Scientist: A lone tryptophan sits on a loop in this mostly helical site on EF-hand calcium-binding domain-containing protein 11. We have a 76-residue minibinder to go with it.

Target: MFFSEARARSRTWEASPSEHRMWVEVFKACDEDHKGYLSREDFKIAVVMLFGYKPSKIEVDSVMSSVNPNTSGILLEGFLNIVRKKKEAQRYRNEVRHIFTAFDTYYRGFLTLEDFKKAFRQVAPKLPERTVLEVFREVDRDSDGHVSFRDFEYALNYGQKEA

Starting binder: MSQEEIRQYLKIGALALVAPRASKKILKKLFKEVYDTVESLKNVVGSEFLQDMLEDILDEFEDDDDDDDDFRRRRR

A model of the two together, with the target as the first chain:
């Protein structure tokens, strides 16, 4: 019953061994010339294979500039780190979408103060409604009475900028 | 999503929205109510990121700043 000693856990997300092997295989497959690195075009293909979208020129430029000074492209270690960060961000965003959908019971694509009140009454009924209102107002950054998914996602990024 | 999943996501969302914005007294009250649930949520949540977020919430609350109780609780 004493959770304070129940467990210690790493806070850093890590790929499973099978995911890691798949990422290595994608690197090898995209490095058709066996150069030991991915060119700009190789990397774009790898992103399509792993994430299902074509990266923008700005995104690719950013990646290429971050790895370039003494190499001709993206080495395996750099690629694995990029993929890990992107997968982590994607997983987080997908789960935030599930949370948002749980609040948005009428499927309007935004949350109202009533949606917040309803949610908090179900799962934290001892929280004062004044506090629920204060939270809603902070999350609703445009103060238009509607919390967008973007507002919600920003608010769930724990410890981001709140002091 | 099932009704149980919806309820669990609501709990996660409520915790994440309140923890950085509520007084420590309110957090202690809310934490007590939800503390038993956090272990359940960590076992059900599929995302390592959400598990890490739940642990961050617990860790921030378990700072032994103003609680002289000391049988605390620090994770190992």
């Amino acid at each position: 019953m004493f959770f304070s000693e129940a467990r210690a856990r790493s806070r850093t997300w890590e790929a499973s061994p099978s995911e890691h092997r798949m990422w290595v295989e994608v690197f090898k497959a995209c490095d058709e010339d066996h150069k030991g690195y991915l060119s700009r075009e190789d990397f774009k293909i790898a992103v399509v294979m792993l994430f299902g979208y074509k990266p923008s020129k700005i995104e690719v430029d950013s990646v290429m500039s971050s790895v370039n000074p003494n190499t001709s492209g993206i080495l395996l270690e750099g690629f694995l780190n990029i993929v890990r960060k992107k997968k982590e961000a994607q997983r987080y965003r997908n789960e935030v979408r599930h949370i948002f959908t749980a609040f948005d019971t009428y499927y309007r694509g935004f949350l109202t103060l009533e949606d917040f009140k309803k949610a908090f009454r179900q799962v934290a009924p001892k929280l004062p409604e004044r506090t629920v209102l204060e939270v809603f107002r902070e999350v609703d950054r445009d103060s238009d009475g509607h919390v967008s998914f973007r507002d919600f996602e920003y608010a769930l990024n724990y410890g981001q900028k709140e002091a | 999503m099932s009704q149980e999943e919806i309820r669990q996501y609501l709990k996660i969302g409520a915790l994440a929205l309140v923890a950085p914005r509520a007084s420590k007294k309110i957090l202690k009250k809310l934490f007590k109510e939800v503390y038993d649930t956090v272990e359940s949520l960590k076992n059900v949540v599929g995302s390592e990121f959400l598990q890490d977020m739940l642990e961050d919430i617990l860790d921030e609350f378990e700072d032994d700043d103003d609680d002289d109780d000391d049988f605390r609780r620090r994770r190992r």

Colleague: That tryptophan is the target's W13, touched by binder E48. The binder's first helix lies against hydrophobic target residues including I99, F103 and F120. All structures and binding effects here are computed, not measured.

Scientist: What happens with A14→I, F49→Q and E60→F in the binder?

Colleague: The modelled interaction gets stronger, and this mutant becomes the baseline. In helix 1, alanine reaches only target F120, while isoleucine also meets F103, A119 and V123, plausibly filling hydrophobic space. In helix 3, Q49 keeps the contact with target Y92 and adds a hydrogen bond to N157. Position 60 stays off the interface. The pose shifts too, and no single substitution can claim the gain.

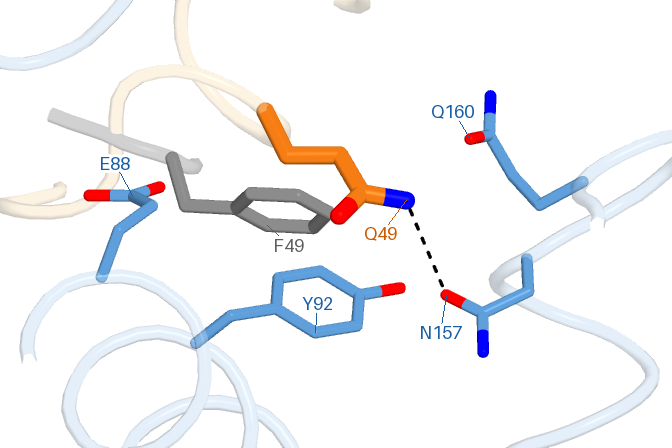
F49→Q near target Y92 and N157, with the old side chain gray, the new one orange and target residues blue. In every panel, a dashed line is a polar contact in that particular model; the text follows the consensus of the predictions, so the two can differ.

Scientist: And I6→A, V45→P and Q49→F?

Colleague: That ranks far worse. Alanine in helix 1 only grazes target A102, and the loop proline loses valine's faint contact with E95. Phenylalanine lies against target E88 and Y92 but cannot hydrogen-bond to N157, and the binder moves.

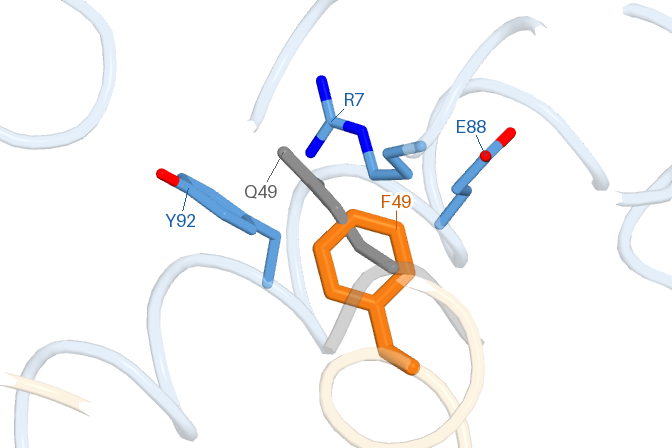
Q49→F near target E88 and Y92, with the old binder overlaid on the new pose.

Scientist: How about Y9→D, S47→V and D52→T?

Colleague: The predicted effect is strongly negative. Aspartate keeps target I99 but loses tyrosine's hydrogen bond and packing with H98. Loop residue S47 hydrogen-bonds to target E95; valine, lacking a hydroxyl, makes no lasting contact as the pose shifts. D52 has little contact to lose.

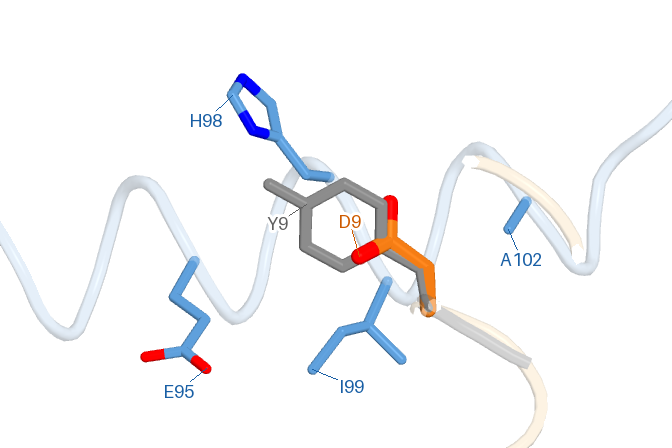
Y9→D beside target H98 and I99.

Scientist: What do K11→L, P20→R and Q49→F do?

Colleague: They are predicted to weaken binding. Leucine meets target V123 just as lysine does, and the new loop arginine merely brushes F3, S4 and N157. F49 again gives up the N157 hydrogen bond, and in the altered pose binder R21 loses its salt bridge to target E138.

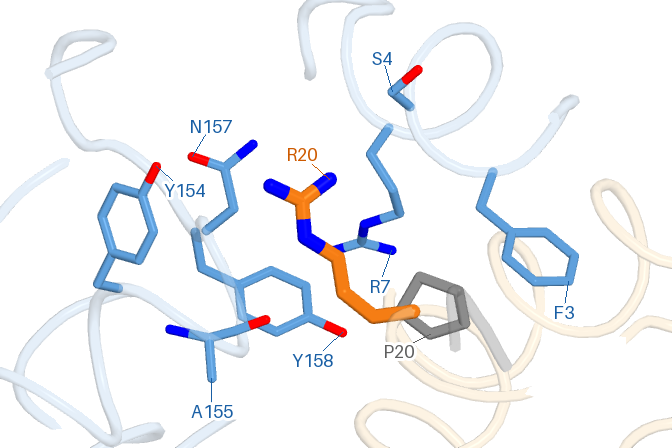
P20→R near target F3, S4 and N157.

Scientist: Suppose we take I14→Q, E33→W and D59→S.

Colleague: The mutant ranks far worse, with no reliable placement on the target. In the baseline, I14 sits among hydrophobic residues that may suit glutamine poorly, and E33 in helix 2 rests on the target's A124–K126 loop. D59 has no stable partner.

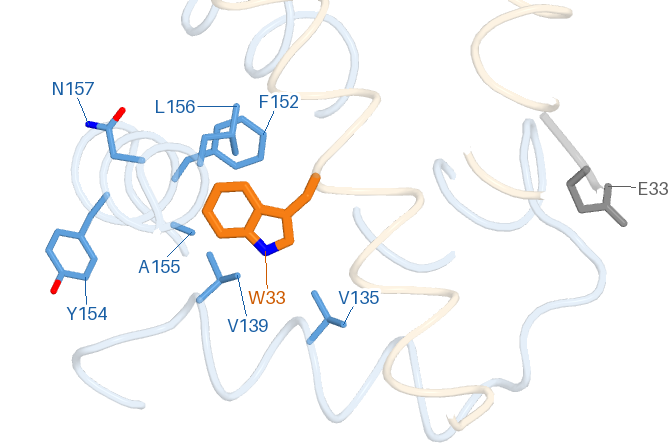
E33→W overlaid on the baseline pose, with target V135, F152 and L156.

Scientist: What about Y9→M, E33→W and V45→Y?

Colleague: The modelled interaction gets much weaker, and the binding mode is again uncertain. Methionine cannot reproduce tyrosine's hydrogen bond to target H98, and both other positions gain bulky rings. Tryptophan at 33 is shared with the previous mutant, which makes it a suspect.

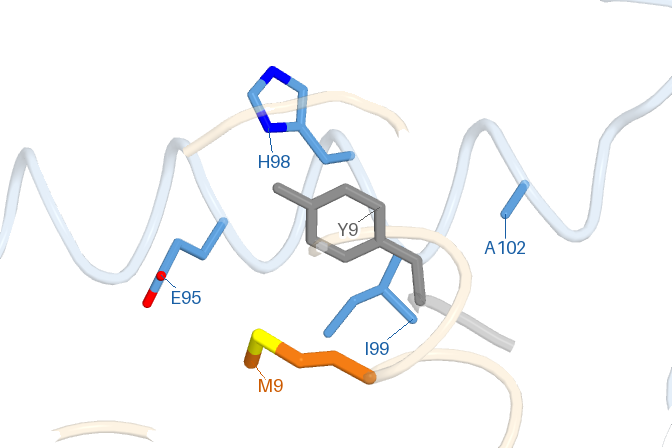
Y9→M overlaid on the baseline pose, near target H98 and I99.

Scientist: And R21→K, E33→L and D56→S?

Colleague: Binding is predicted to weaken sharply, with no trustworthy pose. Baseline R21, in a loop, pairs with target E138 and hydrogen-bonds to the A155 backbone. Lysine keeps the charge but may not span both. Leucine puts a nonpolar group by the target's K126 loop, while D56 has no persistent contact.

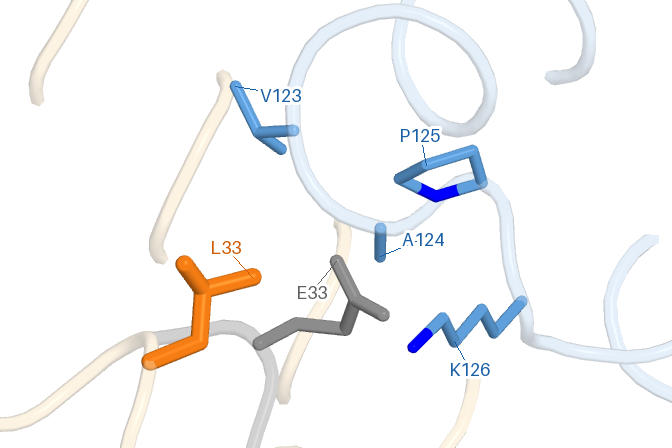
E33→L overlaid on the baseline pose, beside target A124, P125 and K126.

Scientist: Where do Y9→I, L30→I and D59→M land?

Colleague: They rank far worse, and the complex cannot be placed with confidence. Baseline Y9 contacts target H98 and I99, and L30 in helix 2 contacts L127. Isoleucine branches close to the backbone and might fit these helical positions less well, but that is conjecture.

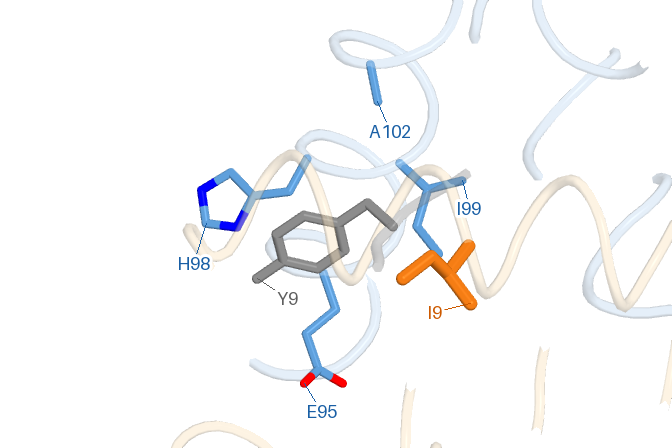
Y9→I overlaid on the baseline pose, near target H98 and I99.

Scientist: What comes of L10→K, A16→R and S47→D?

Colleague: The predicted effect is negative. In helix 1, lysine retains most of leucine's packing and hydrogen-bonds to target Q122, while R16 gains a salt bridge to E95. But D47 loses serine's contacts with target Y92 and E95, perhaps because the two acids repel.

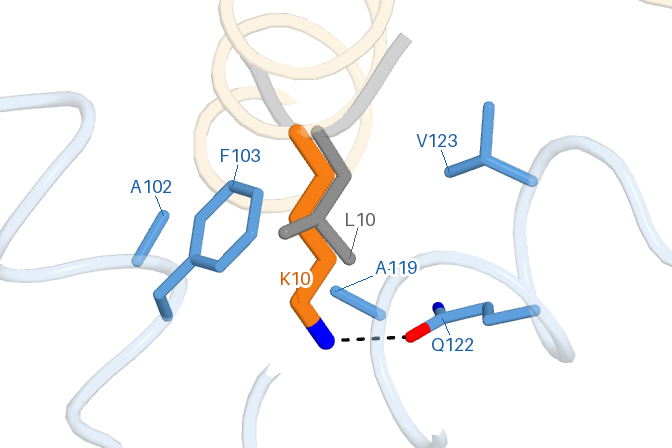
L10→K among target A102, F103, A119, Q122 and V123.

Scientist: How do L10→N, R21→K and D52→A fare?

Colleague: The modelled interaction gets far weaker. Asparagine also hydrogen-bonds to target Q122, but packs only against A102, losing F103, A119 and V123. K21 preserves the E138 salt bridge without the bond to A155's backbone. Position 52 loses only faint contacts.

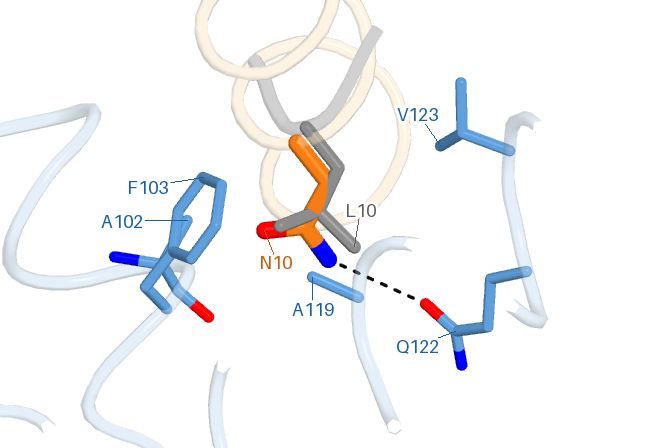
L10→N near target A102 and Q122.

Scientist: And Y9→K, V18→Y and S47→Y?

Colleague: This mutant ranks far worse and has no dependable pose. Baseline V18 in helix 1 rests against target F120, and S47 sits by E95, so tyrosines could crowd either spot. Lysine also removes the ring that meets target H98.

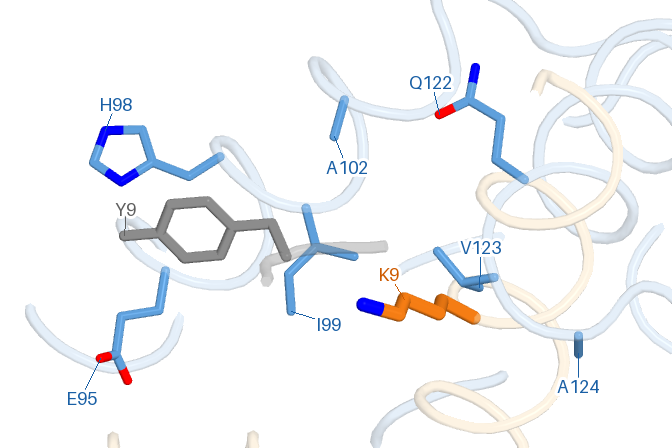
Y9→K overlaid on the baseline pose, near target H98 and I99.

Scientist: What about Y9→S, E48→K and E55→Q?

Colleague: The ranking is about unchanged, so the baseline stays. Serine keeps target I99 and loses H98, suggesting that tyrosine's hydrogen bond is dispensable, at least in this combination. K48 in helix 3 drops its packing against target W13 and E88 but keeps the backbone hydrogen bond to E88. Position 55 stays clear of the target.

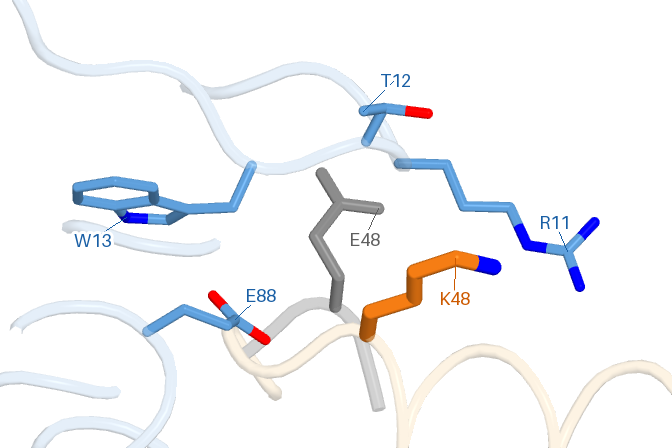
E48→K near target W13 and E88.

Scientist: What follows from M1→H, L30→R and E33→Y?

Colleague: The predicted effect is heavily negative. The terminal histidine loses methionine's contacts with target T101 and A102. R30 keeps L127 and bonds to the K126 backbone, while Y33 trades packing on the target loop for a bond to V123's backbone. New hydrogen bonds apparently do not offset the losses.

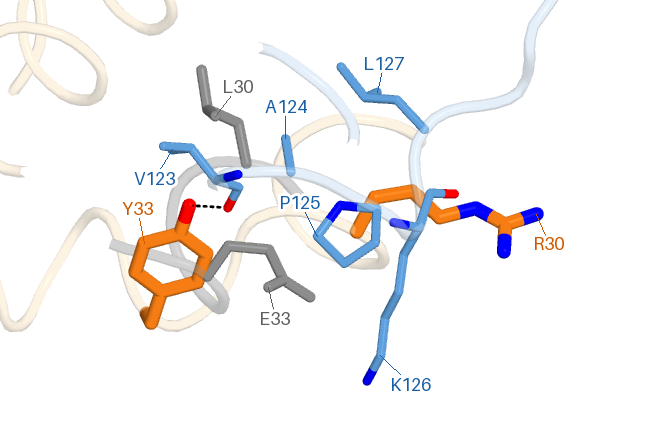
E33→Y and L30→R along the target stretch from V123 to L127.

Scientist: And L10→K, K24→L and D67→E?

Colleague: These are predicted to strengthen binding, and all three enter the baseline. K10 packs against target A102 and A119 and hydrogen-bonds to Q122, though it lets go of F103 and V123. Binder E33 gains a bond to the K126 backbone. Neither 24 nor 67 contacts the target steadily, but indirect effects are possible. Since L10→K also appears in a worse-ranked mutant, its companions seem to matter.

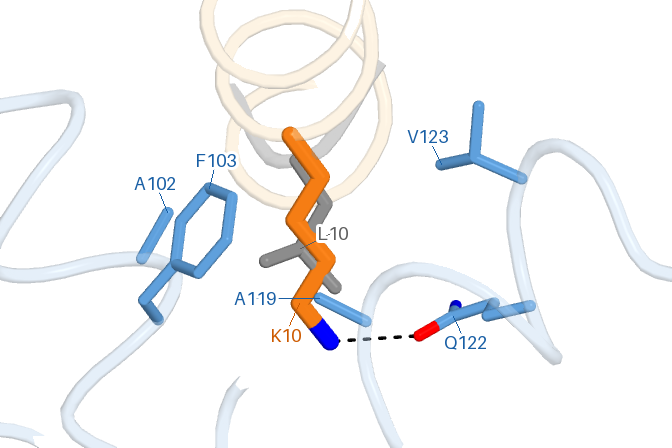
L10→K near target A102, A119 and Q122.

Scientist: How about L30→I, N43→Y and Q51→T?

Colleague: That ranks worse. Isoleucine still meets target L127, position 43 in helix 2 stays off the interface, and threonine loses only a glancing contact with target R11. The contacts do not explain the drop.

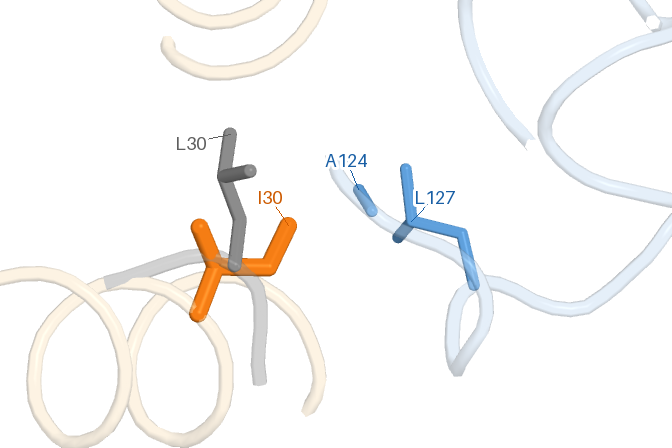
L30→I beside target A124 and L127.

Scientist: What do E5→V, G13→T and G46→P give?

Colleague: A much weaker modelled interaction, with no convincing pose. Binder G13 lies close to target I99 and F103, where threonine may lack room. G46 hydrogen-bonds through its backbone to target E95, and proline both lacks an amide hydrogen and constrains the loop. E5 has no regular partner.

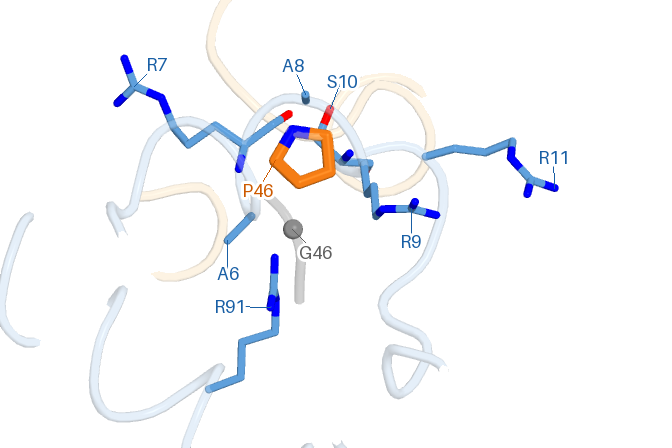
G46→P overlaid on the baseline pose, with target R7, R11 and R91.

Scientist: And R21→A, E48→D and L50→N?

Colleague: The mutant ranks far worse, its placement unresolved. Alanine cannot make arginine's bonds to target E138 and A155. Aspartate keeps a negative charge at a position near target E88, and asparagine replaces a helix 3 leucine that packs against Y92 and E95.

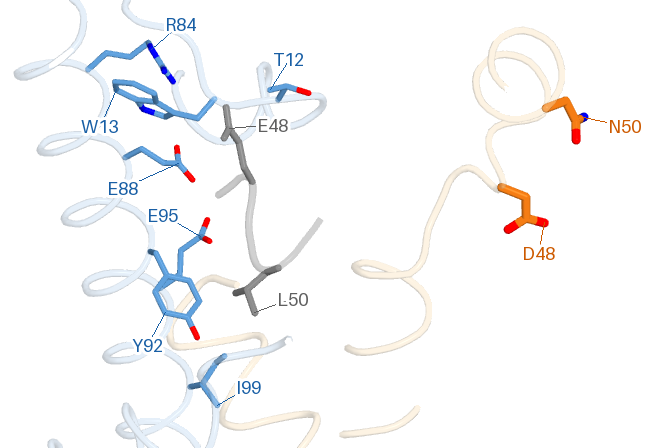
E48→D and L50→N overlaid on the baseline pose, near target E88, Y92 and E95.

Scientist: Which design comes out best overall?

Colleague: The one carrying L10→K, A14→I, K24→L, F49→Q, E60→F and D67→E. It ranks far better than the start, with a confidently predicted interface.

Final binder: MSQEEIRQYKKIGILALVAPRASLKILKKLFKEVYDTVESLKNVVGSEQLQDMLEDILDFFEDDDDEDDDFRRRRR

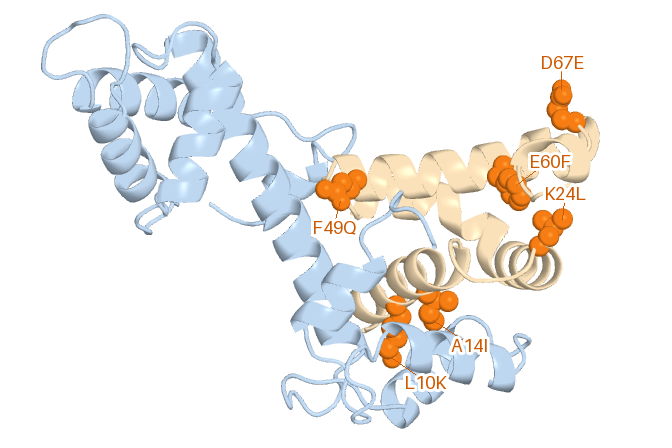
The final complex, with the target pale blue, the binder pale orange and side chains that differ from the start as orange spheres.

Scientist: So what does this target want from a binder?

Colleague: Substitutions come in groups, so the rules are inferences. The predictions favor a first helix with hydrophobic I14, L17 and V18 covering the target's F103, F116, F120 and F152. At binder position 10 they favor a long side chain, leucine or lysine, that packs against target A102 and A119.

Around that core, they favor arginine at 21 for target E138 and A155, leucine at 30 and glutamate at 33 for the target's A124–L127 loop, and glycine and serine at 46 and 47 for target E95. Beside target Y92, they favor glutamine at 49 and leucine at 50.

The choices to avoid are those seen only in worse-ranked mutants: shortening R21, hydrophobic or aromatic residues at 33, replacing S47, and proline at 45 or 46. Position 9 is less clear, since tyrosine and serine both appear acceptable while the other replacements all accompany large predicted losses.